Q: The target is a putative tetratricopeptide-like helical domain of the signal recognition particle subunit SRP72 from Mesangiospermae.

Target sequence: MAPKPKPASSQPTPPPSVEDLFTTLNKHINASAFQNAVKLSDQILAISSSDEDAIRCKIVALIKDDRIDEALSAIRSSPKSLDDFGFLKAYCLYRQNKLDEALDALKG

Starting nanobody, numbered sequentially: EVQLVESGGGLVQPGRSLTLSCAASGFILSLYVMGWYRQAPGKQRELVAAIQIPSTNYADSVKGRFTISRDNAKNSIYLQMNSLRPEDTALYYCAAQEFGEDEEYWGQGTQVTVSS

A: Every structure and binding effect discussed here is predicted by computation, not measured.

Q: What does F99Y in the binder's CDR3 do?

A: It is predicted to be beneficial, and this design becomes the parent. Like phenylalanine, Tyr99 rests against target Ile29, Phe34 and Val60 and makes a backbone hydrogen bond to target Lys64. It also packs against that lysine, which may explain the gain.

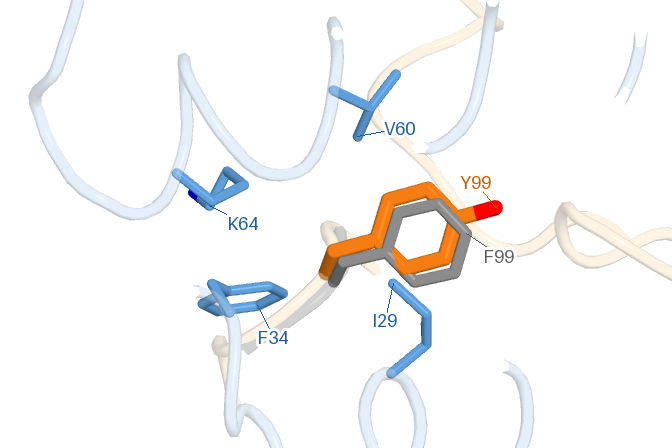
F99Y beside target Ile29, Phe34, Val60 and Lys64, with the old side chain gray, the new one orange and target residues blue. Here and below, any dashes link polar atoms that lie close in one sampled model; some don't hold up in repeat predictions, and the text doesn't count them.

Q: What about L31I+I53Y?

A: The calculation strongly disfavors it. In the parent, CDR1 Leu31 nestles among target Val60, Ile63, Leu88 and Tyr91, while CDR2 Ile53 meets target Arg56, Cys57 and Val60. The new design cannot be placed reliably. Altered branching or a bulky ring could spoil the fit, but their effects are not separated.

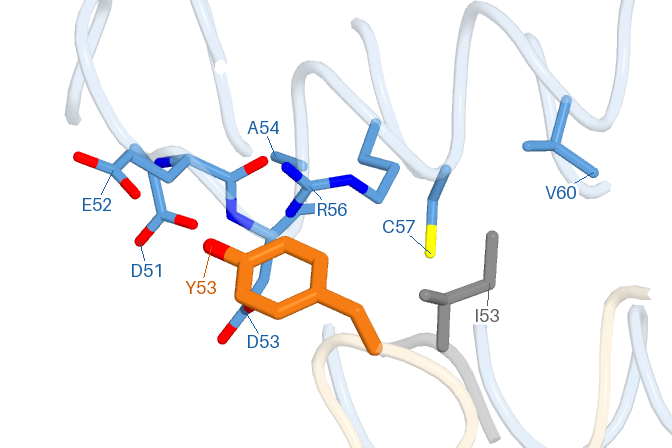
I53Y overlaid on the parent's pose, near target Asp53, Arg56, Cys57 and Val60.

Q: How does S30K fare?

A: It is expected to be a much weaker binder. The parent's Ser30 hydrogen-bonds to target Asp84, and with lysine no dependable binding mode emerges. A long, positive side chain may be repelled by nearby target Arg56.

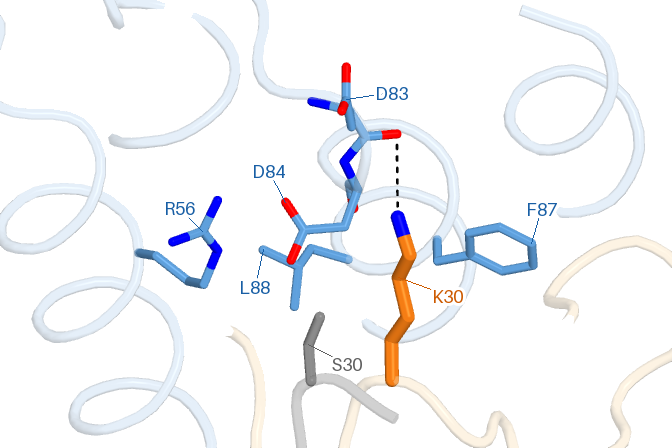
S30K with target Arg56, Asp83, Asp84, Phe87 and Leu88.

Q: And I28Q+Y99N+E101Q?

A: The combination is predicted to be strongly deleterious, and its placement is uncertain. It removes the binder's Ile28, which lies against target Phe87 and Tyr91, along with the Tyr99 ring and the Glu101 charge that pairs with target Lys64. Neutral amides probably replace these poorly, though no single substitution can be blamed.

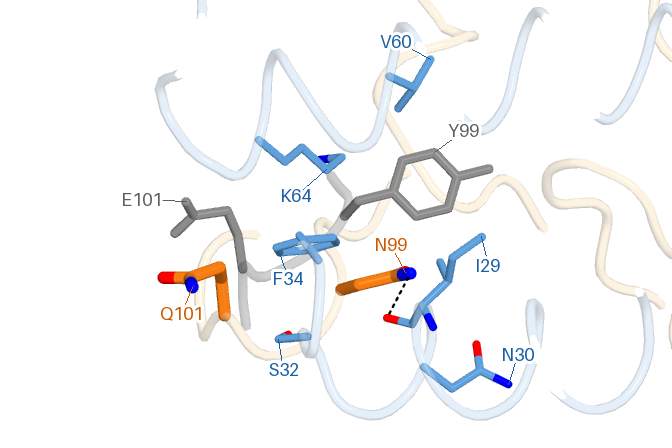
Y99N+E101Q near target Ile29, Phe34, Val60 and Lys64.

Q: What happens with S30I+P54Q+G100T?

A: This design is strongly disfavored by the calculation. In the parent, Ser30 bonds to target Asp84, Pro54 sits against target Phe22, Leu25, Asn26 and Cys57, and Gly100 just grazes target Ser32 and Phe34. With no trustworthy model of the new complex, any of the substitutions could be responsible.

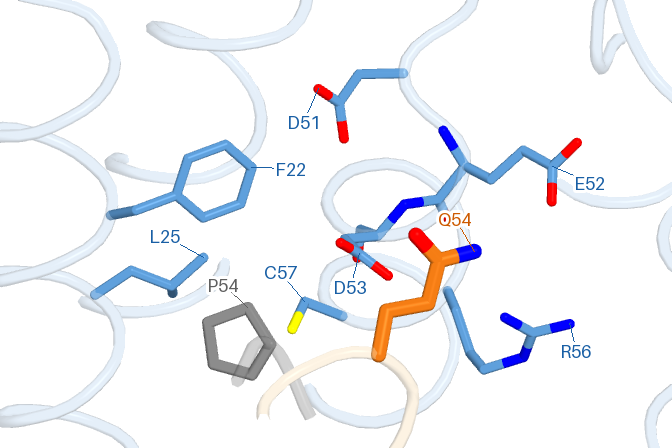
P54Q overlaid on the parent's pose, near target Phe22, Leu25, Asp53 and Cys57.

Q: And G100T alone?

A: It is predicted to be strongly deleterious by itself, again with no reliable placement, so it could account for the previous result. The marginal contacts of the binder's Gly100 explain little. Perhaps CDR3 needs a backbone turn that glycine allows, or lacks room for threonine.

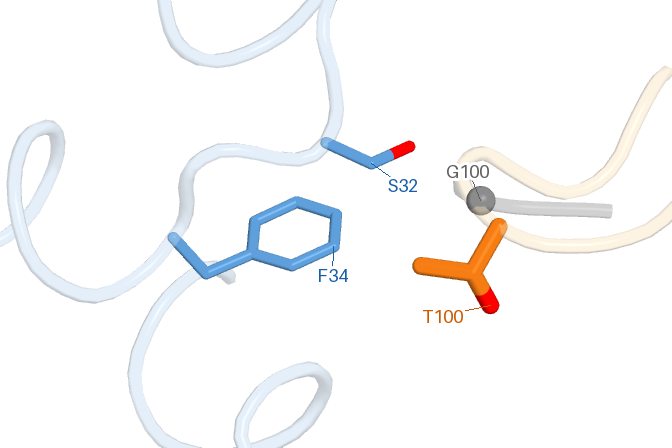
G100T beside target Ser32 and Phe34.

Q: What does Y99F+D102S do?

A: A weaker binder is expected, so the parent still carries only F99Y. Binder Phe99 keeps the hydrophobic contacts and backbone hydrogen bond but stops packing against target Lys64. Binder position 102 has no consistent contact either way. This fits a preference for tyrosine, although D102S may contribute.

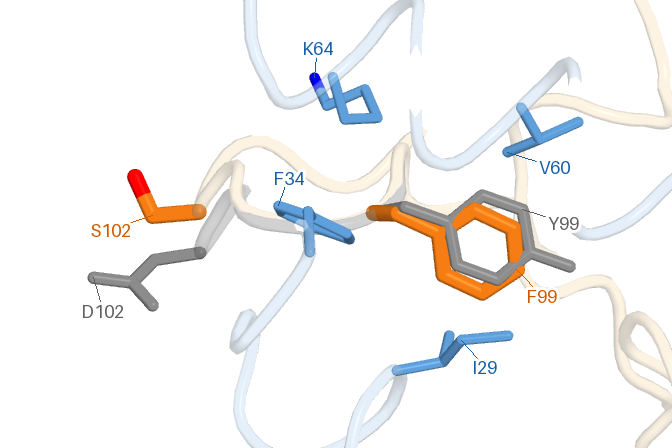
Y99F+D102S with target Ile29, Phe34, Val60 and Lys64.

Q: How about L31A?

A: The calculation strongly disfavors it and finds no convincing arrangement of the complex. A methyl group probably cannot fill the patch that leucine covers on target Val60, Ile63, Leu88 and Tyr91.

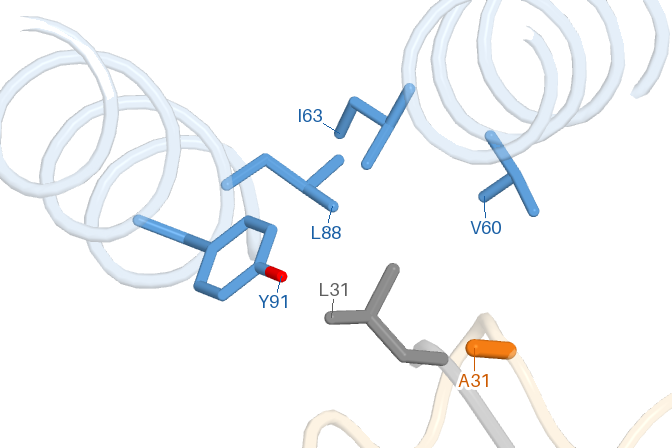
L31A among target Val60, Ile63, Leu88 and Tyr91.

Q: What is the effect of E98D in CDR3?

A: It is predicted to be strongly deleterious. Binder Asp98 keeps glutamate's salt bridge to target Lys64, and binder Leu31 gains a backbone hydrogen bond to that lysine. However, binder Tyr99 loses its own backbone bond there, and both it and binder Ile53 lose contact with target Val60. The shorter acid may hold the bridge only by shifting the loops.

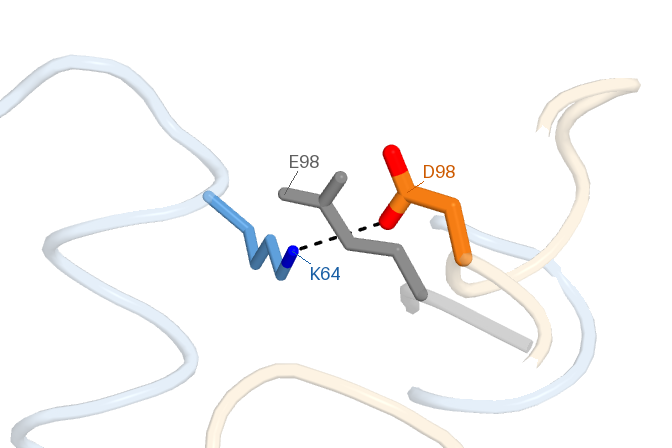
E98D beside target Lys64.

Q: And S30E+I53L?

A: This pair is favored by the calculation and carried into the new parent. Binder Glu30 trades serine's hydrogen bond to target Asp84 for a salt bridge with target Arg56 and packing against target Leu88. Binder Leu53 touches the same residues as isoleucine.

There are apparent costs: Glu30 approaches the negative target Asp83, binder Gln52 loses its bond to target Asn26, and binder Asn72 lets go of target Asp83 and Asp84. The salt bridge plausibly outweighs these, but neither substitution is isolated.

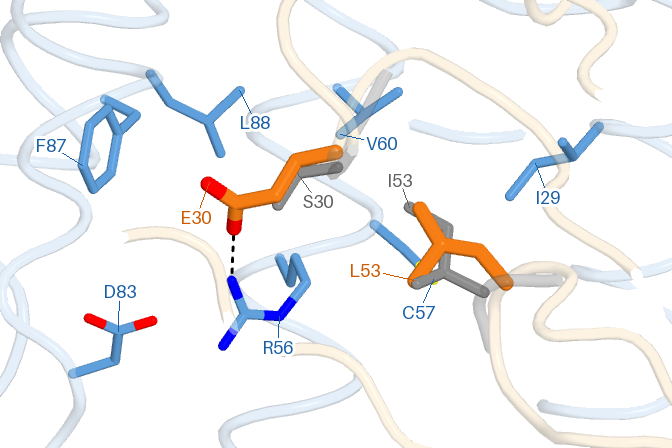
S30E+I53L with target Arg56, Cys57, Val60, Asp83 and Leu88.

Q: What comes of E30D+Y58H+E98R?

A: The design is expected to be a much weaker binder. Its Asp30 still pairs with target Arg56, and its position 58 has no stable contact before or after. Binder Arg98 hydrogen-bonds to target Tyr91 but puts a positive charge beside target Lys64 in place of a salt bridge. That repulsion is a likely cause, though binder Leu53 and Asn72 also lose packing against target Cys57 and Phe87, respectively.

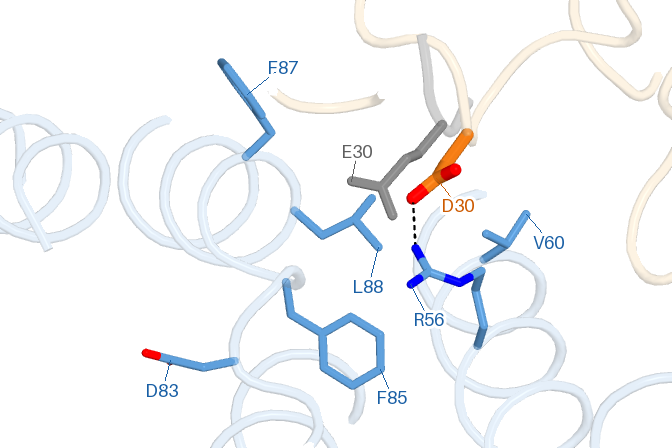
E30D near target Arg56, Asp83, Phe87 and Leu88.

Q: How does L29I+V33T+P54V fare?

A: It is expected to be a stronger binder and becomes the parent. Binder Val54 keeps proline's contacts with target Phe22, Asn26 and Cys57 and adds target Asp53, while binder Ser55 gains a hydrogen bond to target Asn26. CDR1 positions 29 and 33 make no lasting target contact before or after, but they could shape the loop, so valine cannot take sole credit.

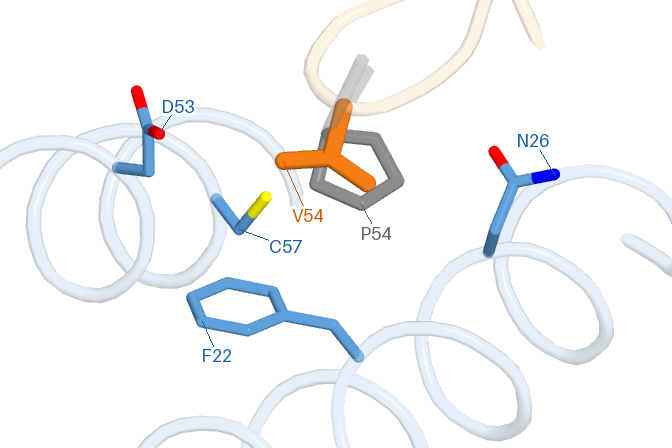
P54V with target Phe22, Asn26, Asp53 and Cys57.

Q: What about Q52H+L53V in CDR2?

A: The pair is predicted to be strongly deleterious. Binder His52 keeps glutamine's hydrogen bond to target Asn30, adds one to target Asn26, and packs against both and target Ile29. Binder Val53 retains leucine's partners, while binder Val54 loses target Asn26. These contacts do not readily explain so large a drop.

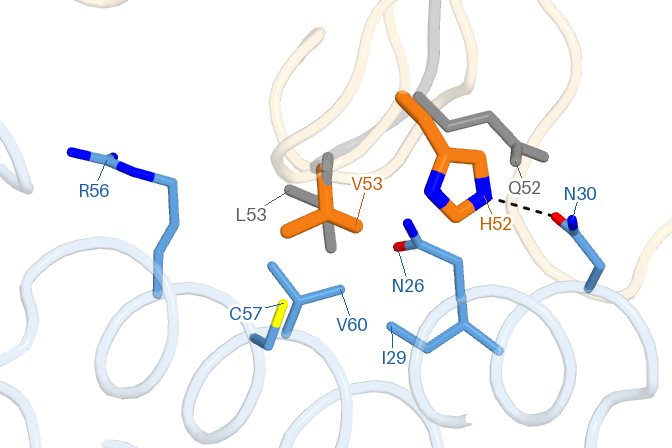
Q52H+L53V with target Asn26, Ile29, Asn30, Arg56, Cys57 and Val60.

Q: And E30R+Y99H?

A: The calculation strongly disfavors this design and cannot settle its position on the target. Arginine would replace the salt bridge to target Arg56 with like charges, and histidine offers target Ile29, Phe34 and Val60 a smaller, more polar ring. Either could be responsible.

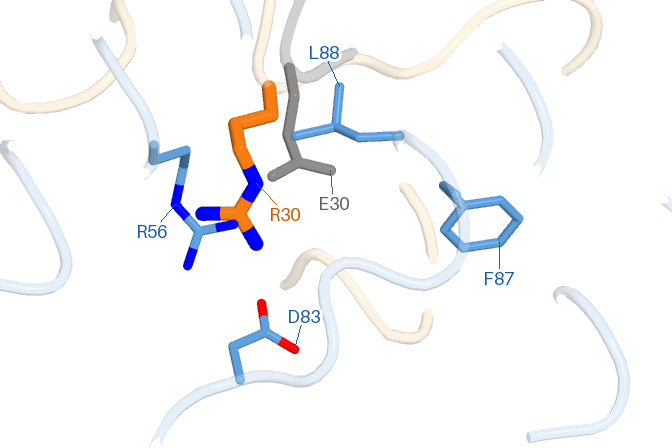
E30R overlaid on the parent's pose, near target Arg56, Asp83, Phe87 and Leu88.

Q: What does Y99R do?

A: A much weaker binder is expected. Binder Arg99 hydrogen-bonds to the backbone of target Ile29 and lies against it and target Asn30, but gives up tyrosine's contacts with target Phe34, Val60 and Lys64. Binder Glu101 also loses its salt bridge to that lysine. An aromatic ring seems better suited to this largely hydrophobic patch.

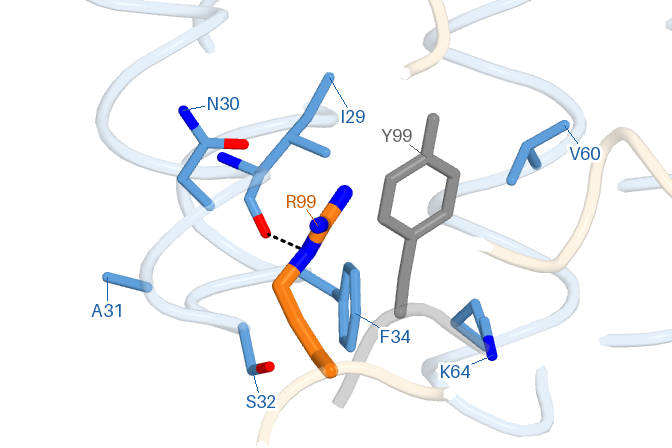
Y99R near target Ile29, Asn30, Phe34, Val60 and Lys64.

Q: How about E30S+V54P?

A: Restoring these starting residues is predicted to be strongly deleterious. Binder Ser30 and Asn72 regain their hydrogen bonds to target Asp84 and Asp83, but the salt bridge to target Arg56 is gone. Binder Pro54 misses target Asp53, and binder Ile28 loses target Tyr91. This suggests that Glu30, Val54 or both matter in the parent.

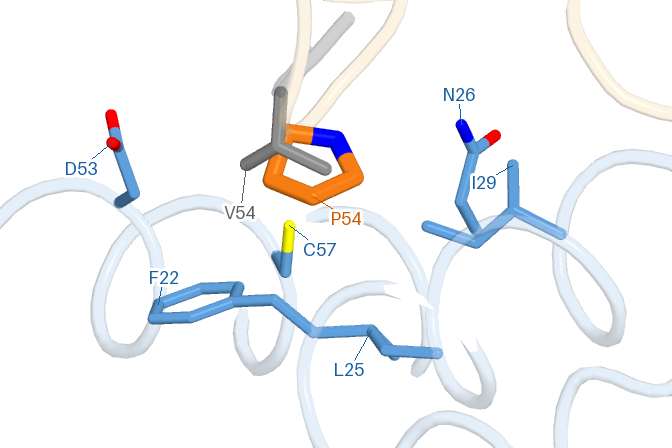
V54P with target Phe22, Asn26, Asp53 and Cys57.

Q: Which design is best overall?

A: The one carrying L29I+S30E+V33T+I53L+P54V+F99Y. It is expected to be a much stronger binder than the starting nanobody, and its interface is modelled with confidence.

Its sequence: EVQLVESGGGLVQPGRSLTLSCAASGFIIELYTMGWYRQAPGKQRELVAAIQLVSTNYADSVKGRFTISRDNAKNSIYLQMNSLRPEDTALYYCAAQEYGEDEEYWGQGTQVTVSS

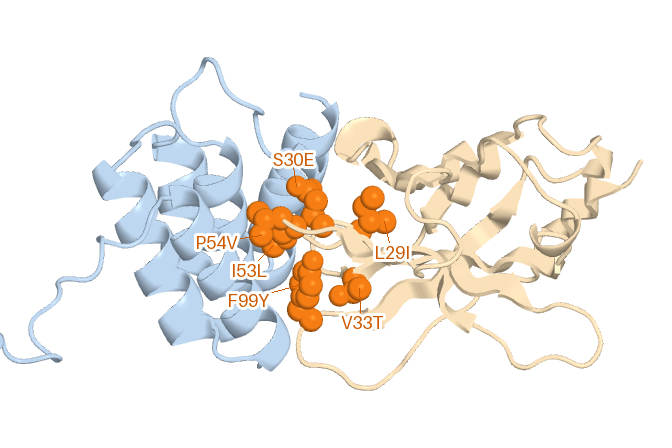
The whole final complex, with the target pale blue, the binder pale orange and side chains that differ from the start as orange spheres.

Q: What does this target want from a binder?

A: The predictions favor hydrophobic contact from all three loops. In CDR1, Ile28 covers target Phe87 and Tyr91, and Leu31 fills the patch around target Val60, Ile63 and Leu88. In CDR2, aliphatic Leu53 and Val54 flank target Cys57, while Gln52 and Ser55 hydrogen-bond to target Asn30 and Asn26. In CDR3, a large aromatic at 99, preferably tyrosine, meets target Ile29, Phe34 and Val60.

Around that core they favor acids facing the target's positive charges: binder Glu30 at target Arg56, and binder Glu98 and Glu101 at target Lys64.

They argue against alanine at binder position 31, lysine at 30, aspartate at 98, arginine at 99 and threonine in place of Gly100, each disfavored on its own. The preferences at 28, 52, 53, 54 and 101, and for glutamate over serine at 30, rest on combined substitutions and are less certain.